Side-chain changes in a minibinder against a Saccharibacteria repressor

The target was a transcriptional repressor from a Candidatus Saccharibacteria bacterium, or possibly one domain of it. The site spanned helices, strands and loops, mixing aromatic and charged side chains, and a 91-residue minibinder faced it with two helices. All structures and binding effects described here were computed, and experiments would be needed to confirm them.

Target sequence: MDFMIDQKFKETLKRAGYKLTAERAEIFRLISKSHTPLSPVELSKLTEGRMAESTVYRNIDILEEIGTISRVYTGWKFRLELSDLFRGHHHHMLCQNCGGIINFEETPAFLRELEKISKDNGFSLSSHVLELAGLCKNCRSITSAYA

Starting binder, the initial lead: VDIEELRRLIEKYIALLKLIENKENDEQELAHDMKNYAYWAQEDDDEYWRRRSRRYLRFAIRGYYYVRRKLPRLFYMADRLYQRIMYVLSQ

Folding the sequences together gives this model.
């Protein structure tokens, strides 16, 4: 049980004007404990009927808006994970065919290159987003055979 | 029977069947979301959530039809791969 994460979550809710409810705490906890990003359907199943499905979907919207969780889009679907505020900075490789998501962290060297490019253009870099789109190993083998 | 070619084809066939399963699951999840967002867009007590649900509904509908258009092609690919496997097996 990570007391610092729980405290930060409570503070973020308060700052945004939201109450800490049992439902919000459970949703955040389930997403936090998941090894992979969760779909809203998967998340709702994990609550085992302890809250209405509408409560799950509404609180996803709220928790994203206040910056505690993030949506990872895979085409016309999304999955849910902790935001960078809670999990640390990371990026995704997204398979355009199956929707598989591979997490990765940029190297410090890559970040330094982004900062260098920004400085060279007189730009003050405050954030960046990096998402790679392509084909995973499994899907590459299928499309190569078919072509 | 060329065992290495058969192994290669079977591995690709299994990978394709897993992809089809993933897309069928996507279709079911999107259909579920469409049902939910359609209901909430009309029936929910909260005007803000009704409006958000209409937006999410549109997104889910587009995703649903995208997946449904893709599935027939994947089934066709699987049939062709199955026929190739059966040919190699008959040698």
């Amino acid at each position: 049980m990570d007391f610092m994460i729980d405290q930060k979550f409570k503070e973020t809710l308060k700052r945004a004007g939201y109450k800490l409810t049992a439902e919000r705490a459970e949703i955040f906890r389930l997403i936090s404990k998941s090894h992979t990003p969760l779909s809203p359907v998967e998340l709702s199943k994990l609550t085992e009927g302890r809250m209405a499905e509408s409560t799950v979907y509404r609180n996803i919207d709220i928790l994203e808006e206040i910056g505690t969780i993030s949506r990872v889009y895979t085409g016309w679907k999304f999955r849910l994970e902790l935001s960078d505020l809670f999990r640390g900075h990371h990026h995704h490789m997204l398979c355009q065919n199956c929707g598989g998501i591979i997490n990765f962290e940029e190297t410090p060297a890559f970040l330094r290159e982004l900062e260098k490019i920004s400085k060279d253009n007189g730009f003050s870099l405050s954030s960046h987003v990096l998402e790679l789109a392509g084909l995973c190993k499994n899907c590459r083998s299928i499309t190569s055979a078919y072509a | 029977v060329d065992i290495e070619e058969l192994r290669r084809l079977i591995e690709k066939y299994i990978a394709l069947l897993k992809l089809i399963e993933n897309k069928e699951n996507d279709e079911q999840e999107l259909a579920h979301d469409m049902k939910n967002y359609a209901y909430w867009a009309q029936e929910d007590d909260d005007e803000y959530w009704r409006r958000r649900s209409r937006r999410y509904l549109r997104f889910a509908i587009r995703g649903y039809y995208y997946v449904r258009r893709k599935l027939p092609r994947l089934f066709y690919m699987a049939d062709r791969l199955y026929q190739r496997i059966m040919y190699v097996l008959s040698q």

The first variant, L16M/M77F/R84H, was predicted to impair binding severely. In the starting binder, L16 on helix 1 lay against target I142 and M77 on helix 2 against target Y146, while R84 had no lasting partner. Reshaping these hydrophobic contacts may have spoiled their fit, but the variant could not be placed reliably on the target, and no single mutation could be blamed.

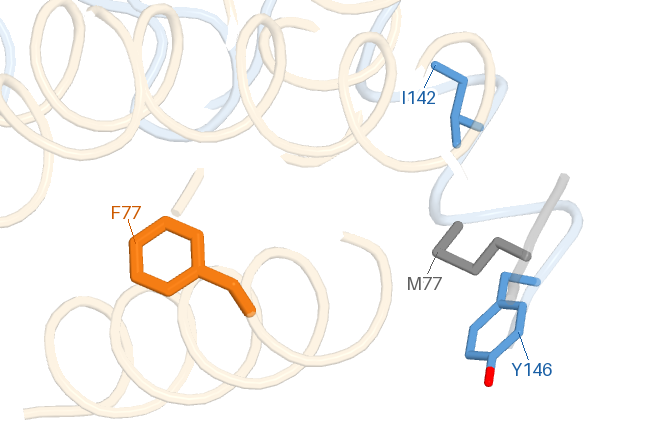
M77F near target I142 and Y146, overlaid on the earlier pose, with the old side chain gray, the new one orange and target residues blue. Each close-up shows one of several predicted models, with close polar atoms joined by dashes; the description keeps to bonds found in a majority of the models.

With D26A/L30M/R73H, predicted binding was much weaker. Binder D26 and L30, a turn apart on helix 1, had both touched target K77, and D26 had formed a salt bridge that alanine cannot make. R73 on helix 2 had only grazed target Y146. No dependable pose emerged to show which change mattered.

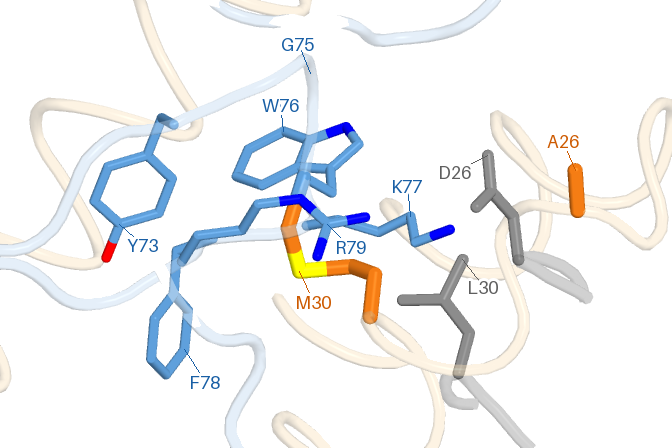
L30M and D26A with target Y73, W76, K77 and R79.

K12S/L30F/W49Q was expected to reduce affinity sharply. Binder K12 on helix 1 had brushed target S141 and I142, L30 had met target K77, and W49 on helix 2 had covered target Y57, R58 and D61. Glutamine offers far less surface than tryptophan, but with three changes and an uncertain pose, the cause stayed open.

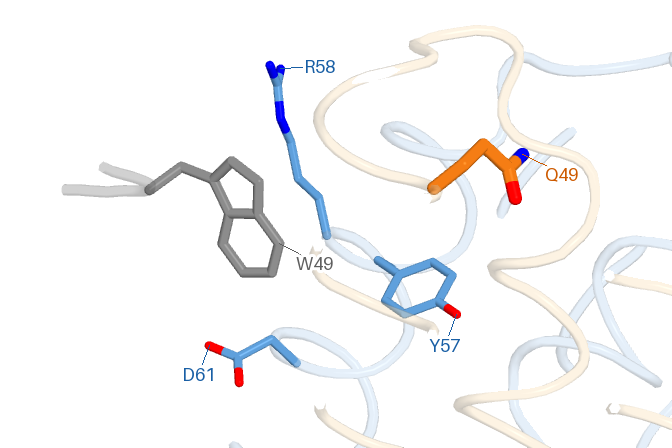
W49Q with target Y57, R58 and D61, overlaid on the earlier pose.

R73H alone was predicted to impair binding greatly and left the complex poorly defined. The arginine's marginal contact with target Y146 did not explain so large an effect. This mutation could, however, have been enough to account for the D26A/L30M/R73H result.

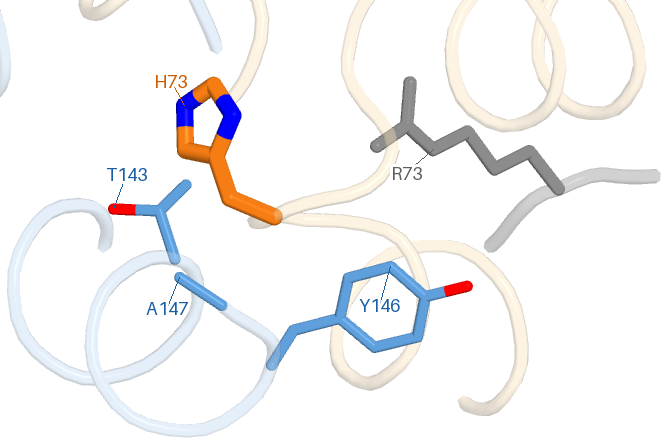
R73H with target T143, Y146 and A147, overlaid on the earlier pose.

Predicted binding was far weaker with N36Q. Binder N36, on helix 1, had hydrogen-bonded to target E53. Glutamine carries the same amide one methylene farther out, which suggested that reach mattered here, although the new arrangement could not be modelled with confidence.

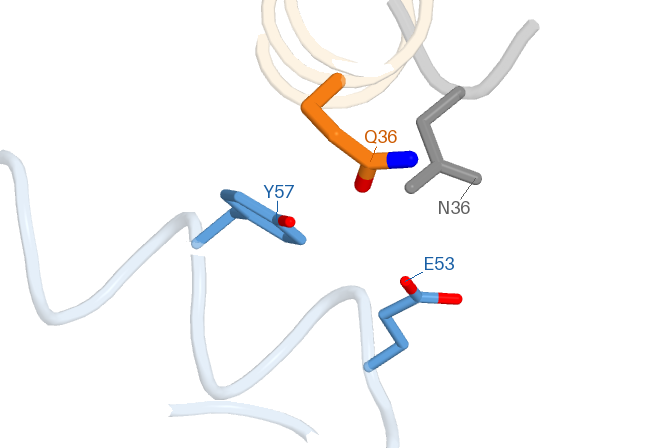
N36Q with target E53 and Y57.

K12R was expected to enhance affinity greatly. Where the lysine had skimmed target S141 and I142, the arginine settled against target A145. Its broad guanidinium group may have suited this edge of the site better, though the new contact was modest for such a gain, and binder E29 lost its salt bridge to target R79. This variant became the current lead.

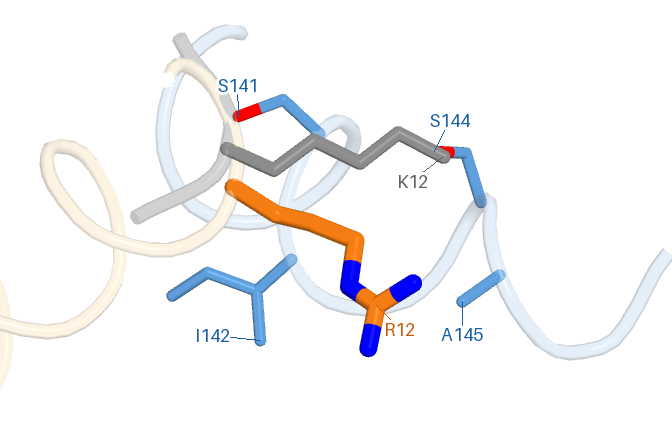
K12R with target S141, I142, S144 and A145.

For N36Y/R52K/Y56D, predicted binding was much weaker than for the current lead. Binder N36 had hydrogen-bonded to target E53. On helix 2, R52 had formed a salt bridge with target D61, and Y56 had packed against and hydrogen-bonded to target D61 and R71. Neighboring polar contacts were thus altered together, and no trustworthy pose remained to separate their effects.

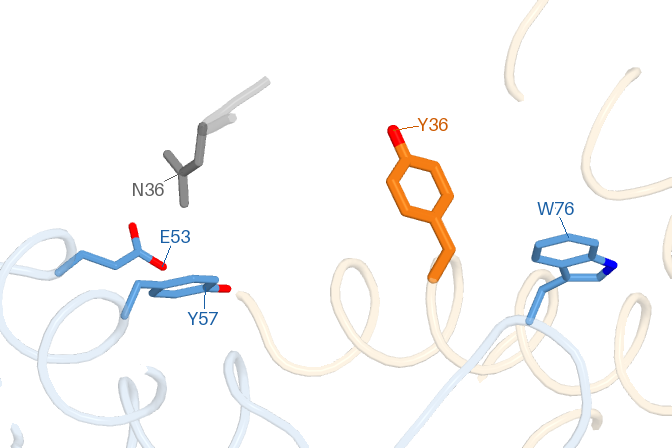
N36Y with target E53, Y57 and W76, overlaid on the earlier pose.

N36Y by itself was also predicted to impair binding severely, again without a settled pose. A bulky ring may have fitted poorly where the small amide had met target E53. Since this mutation sufficed for a large loss, the preceding variant said little about R52K or Y56D.

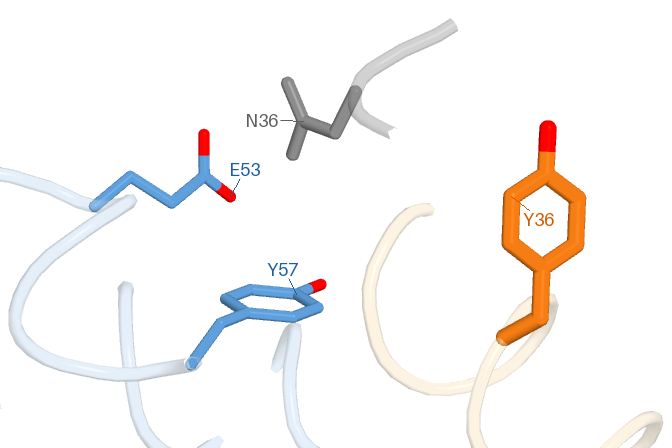
N36Y with target E53 and Y57, overlaid on the earlier pose.

G63S was expected to reduce affinity substantially in the current lead. Binder G63, on helix 2, had made only glancing contact with target W76. Serine adds just a small polar side chain, and without a reliable model of the complex, the contacts offered no explanation.

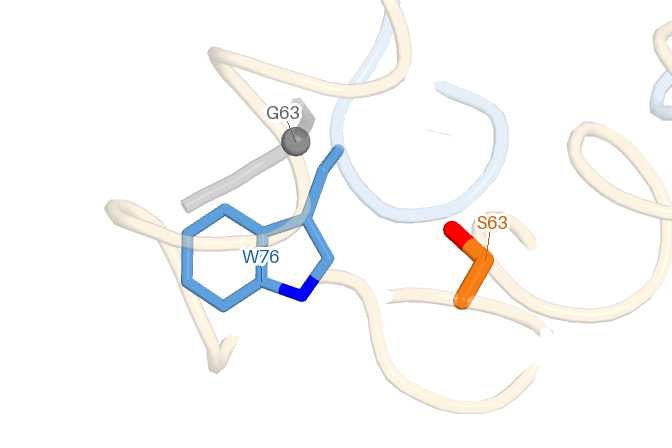
G63S with target W76, overlaid on the earlier pose.

D33N/W49R/Y56D was predicted to improve binding. On helix 1, binder N33 kept the aspartate's hydrogen bond and packing with target Y57, so that contact did not require a charge. R49 gave up the tryptophan's broad packing and hydrogen-bonded to target Y18, despite lying near the positive target R58. D56 traded the tyrosine's contacts for a salt bridge with target R71, though it sat close to the acidic target D61.

Elsewhere, binder E29 regained its salt bridge to target R79, and binder N36 added a hydrogen bond to the backbone of target S54. The new polar pairings may have outweighed the lost aromatic surface, but no mutation could be credited alone. All three were carried into the current lead.

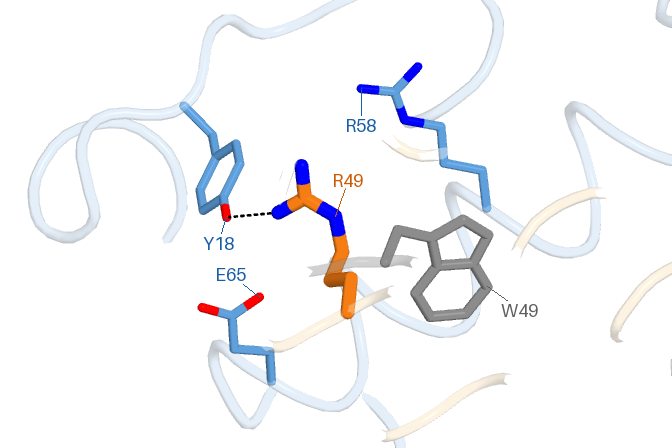
W49R with target Y18, R58 and E65, with the old binder overlaid on the new pose.

N33H/W40E/D45P made predicted binding far weaker, with no clear pose. Binder N33 had engaged target Y57. W40 on helix 1 had rested on target S54 and R58 and hydrogen-bonded to the S54 backbone, while D45, in the connecting loop, had paired with target R58. A bulkier residue at 33, the missing indole or a stiffer, less acidic loop could each have contributed.

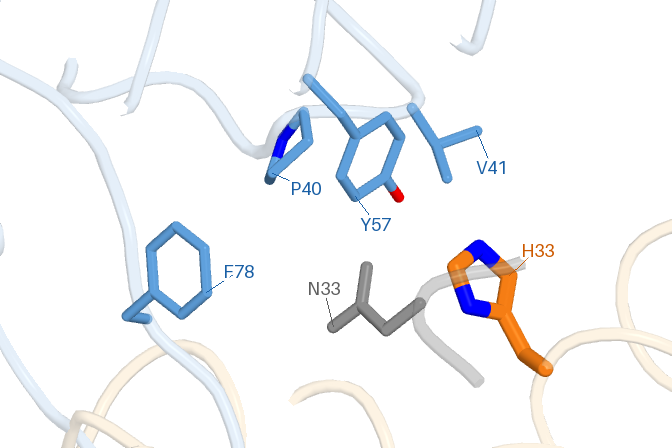
N33H with target P40, V41, Y57 and F78, overlaid on the earlier pose.

N36Y, now made in the new lead, was expected to reduce affinity. The tyrosine still hydrogen-bonded to target E53 and packed against target E53, S54 and Y57, but it lacked the asparagine's bond to the S54 backbone. Binder H32 also lost its packing on target E53, and other contacts shifted. The short amide seemed to fit this polar spot better than a ring did.

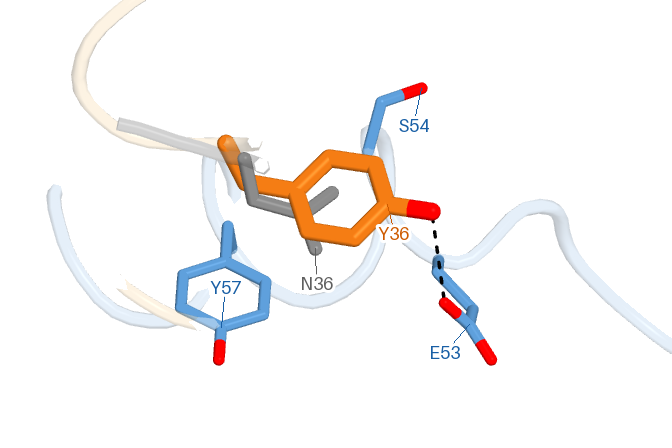
N36Y with target E53, S54 and Y57.

Predicted binding was weaker with F59R/Y66R/M77E, all on helix 2. Binder R59 retained the phenylalanine's packing on target Y73 and W76 and added a hydrogen bond to the backbone of target G75. R66 still lay on target W76, while E77 lost the methionine's faint contact with target I142. Aromatic rings may have complemented this aromatic patch better than flexible, charged chains, though none of the changes was tested separately.

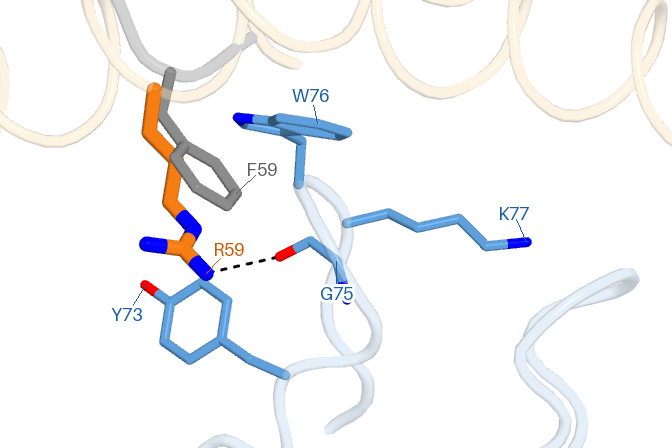
F59R with target Y73, G75, W76 and K77.

R12W/N33I/G63Y was predicted to impair binding heavily. In the current lead, binder R12 hydrogen-bonded to the backbone of target I142, N33 hydrogen-bonded to target Y57, and G63 lay just within reach of target W76. Isoleucine has no side-chain hydrogen-bonding group, and the two new rings may have been hard to accommodate, but the pose was too uncertain to tell.

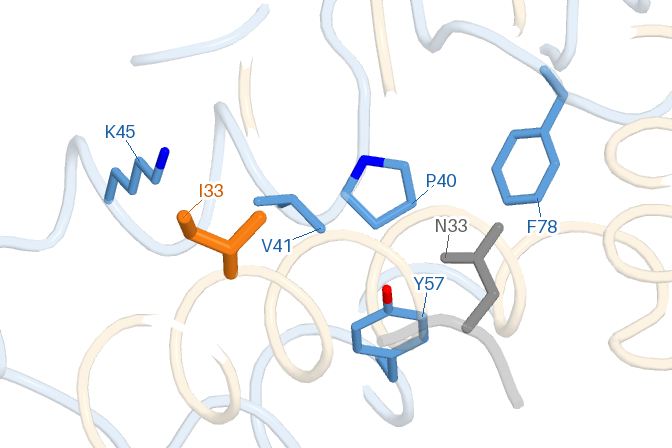
N33I with target P40, V41, K45, Y57 and F78, overlaid on the earlier pose.

A15L/N36R/D44H was expected to reduce affinity drastically, and no convincing complex was found. Binder A15 on helix 1 had sat against target I142, with a backbone hydrogen bond to target N138. N36 had linked target E53, S54 and Y57, and loop residue D44 had grazed target R58. Arginine might have paired with target E53, yet the result matched the other enlargements at 36, without isolating this one.

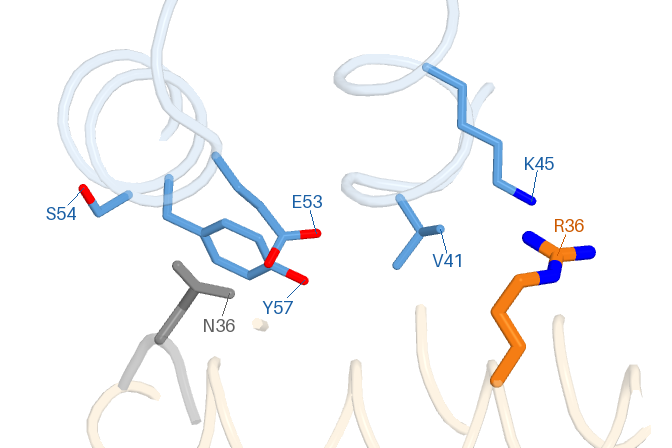
N36R with target V41, K45, E53, S54 and Y57, overlaid on the earlier pose.

For N22V/W40E/G63S, predicted binding was weaker. Binder V22 on helix 1 preserved the contact with target C98, and S63 now packed against target W76, as did binder D26 and E29. E40, however, lost the tryptophan's hold on target S54 and R58 and put a negative charge near target D61. That was the most plausible cost, although the mutations came together.

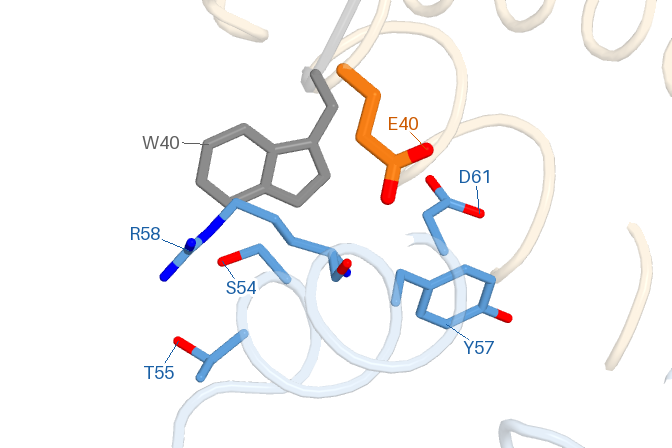
W40E with target S54, T55, Y57, R58 and D61.

R52K on its own was predicted to impair binding. In this lead the arginine had only lightly touched target D61 and E65, whereas the lysine formed salt bridges with target D61 and E64. But it also approached the positive target R71, and binder D45 lost its salt bridge to target R58. Those costs may have outweighed the new ion pairs.

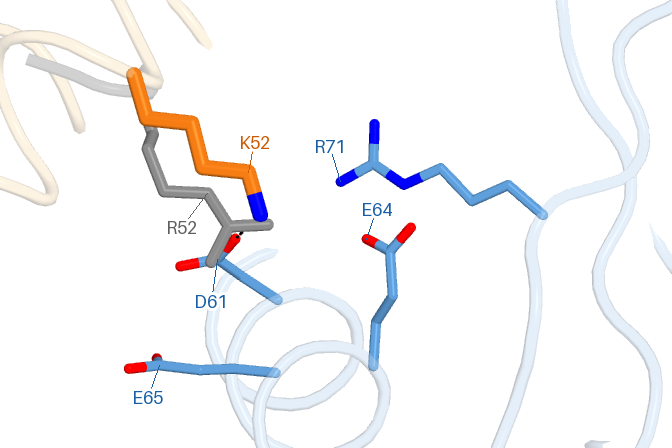
R52K with target D61, E64, E65 and R71.

K35A/G63S/Y65A was expected to enhance affinity. Binder positions 35 and 65, on helices 1 and 2, had no stable target contact before or after. S63 went beyond the glycine's light touch, packing on target W76 and hydrogen-bonding to its backbone. Binder D26 also gained packing and a hydrogen bond with W76, while binder R62 lost its packing there.

A closer fit around this tryptophan was a plausible reason. Still, G63S alone had been strongly unfavorable in an earlier lead, so its effect appeared to depend on the surrounding sequence, and the alanines may have helped indirectly. This variant became the current lead.

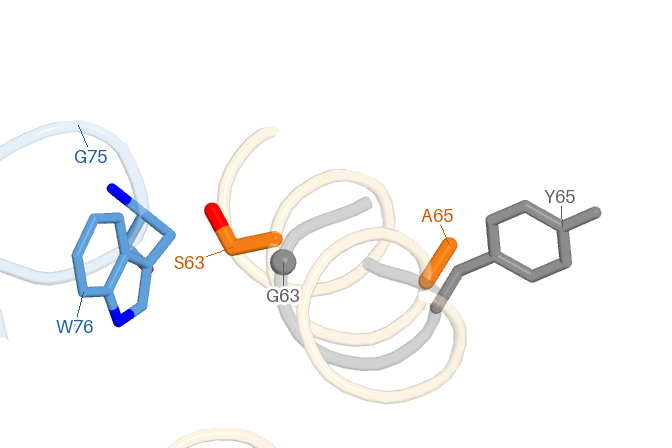
G63S and Y65A with target G75 and W76.

With Y37E, predicted binding was far weaker. Binder Y37 on helix 1 had packed against target Y57. The glutamate lost that contact and placed its charge near target D61, while binder D26 lost its hydrogen bond to target W76 and binder R52 its salt bridge to target E65. Lost ring packing and charge repulsion probably both contributed.

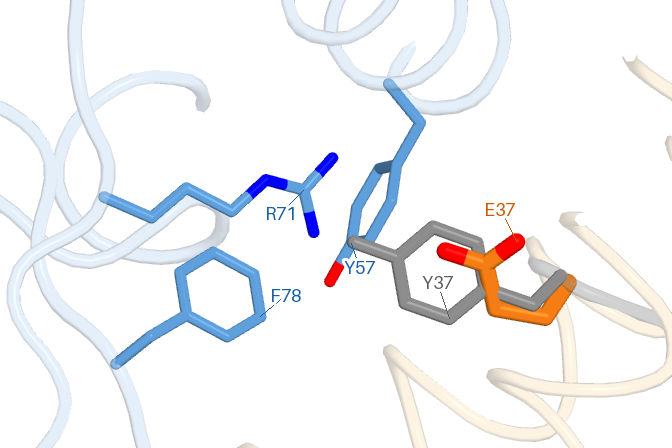
Y37E with target Y57, R71 and F78.

The best design overall was therefore the lead carrying K12R/D33N/K35A/W49R/Y56D/G63S/Y65A. Its interface was modelled with confidence, and its predicted binding was much stronger than that of the starting binder.

Final binder: VDIEELRRLIERYIALLKLIENKENDEQELAHNMANYAYWAQEDDDEYRRRRSRRDLRFAIRSYAYVRRKLPRLFYMADRLYQRIMYVLSQ

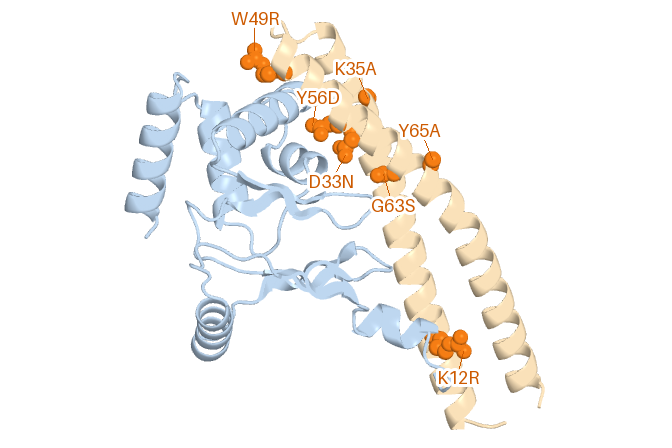
The whole final complex, with the target pale blue, the binder pale orange and side chains that differ from the start as orange spheres.

Taken together, the predictions favored a binder that covered three patches. At the target helix bearing E53, S54, Y57 and R58, they favored short amides at binder positions 33 and 36 and aromatic rings at 37 and 40, with the clearest evidence for N36 and Y37. Around target Y73, W76 and K77, they favored binder F59 and Y66 for packing, an acid at 26 and, in the final sequence, a small hydroxyl at 63. Near target I142, they favored arginine at binder position 12, alongside the nonpolar A15, L16 and L19.

Charges completed the modelled interface, with binder E29 paired to target R79, binder R52 to target D61 and E65, and binder D56 to target R71. The predictions argued against larger side chains at 36, glutamate at 37 and probably 40, lysine at 52, and histidine at 73. They did not exclude every acid near target D61, since binder D44 and D56 were retained, but they disfavored giving up a ring on the target's Y57 helix for an unpaired negative charge.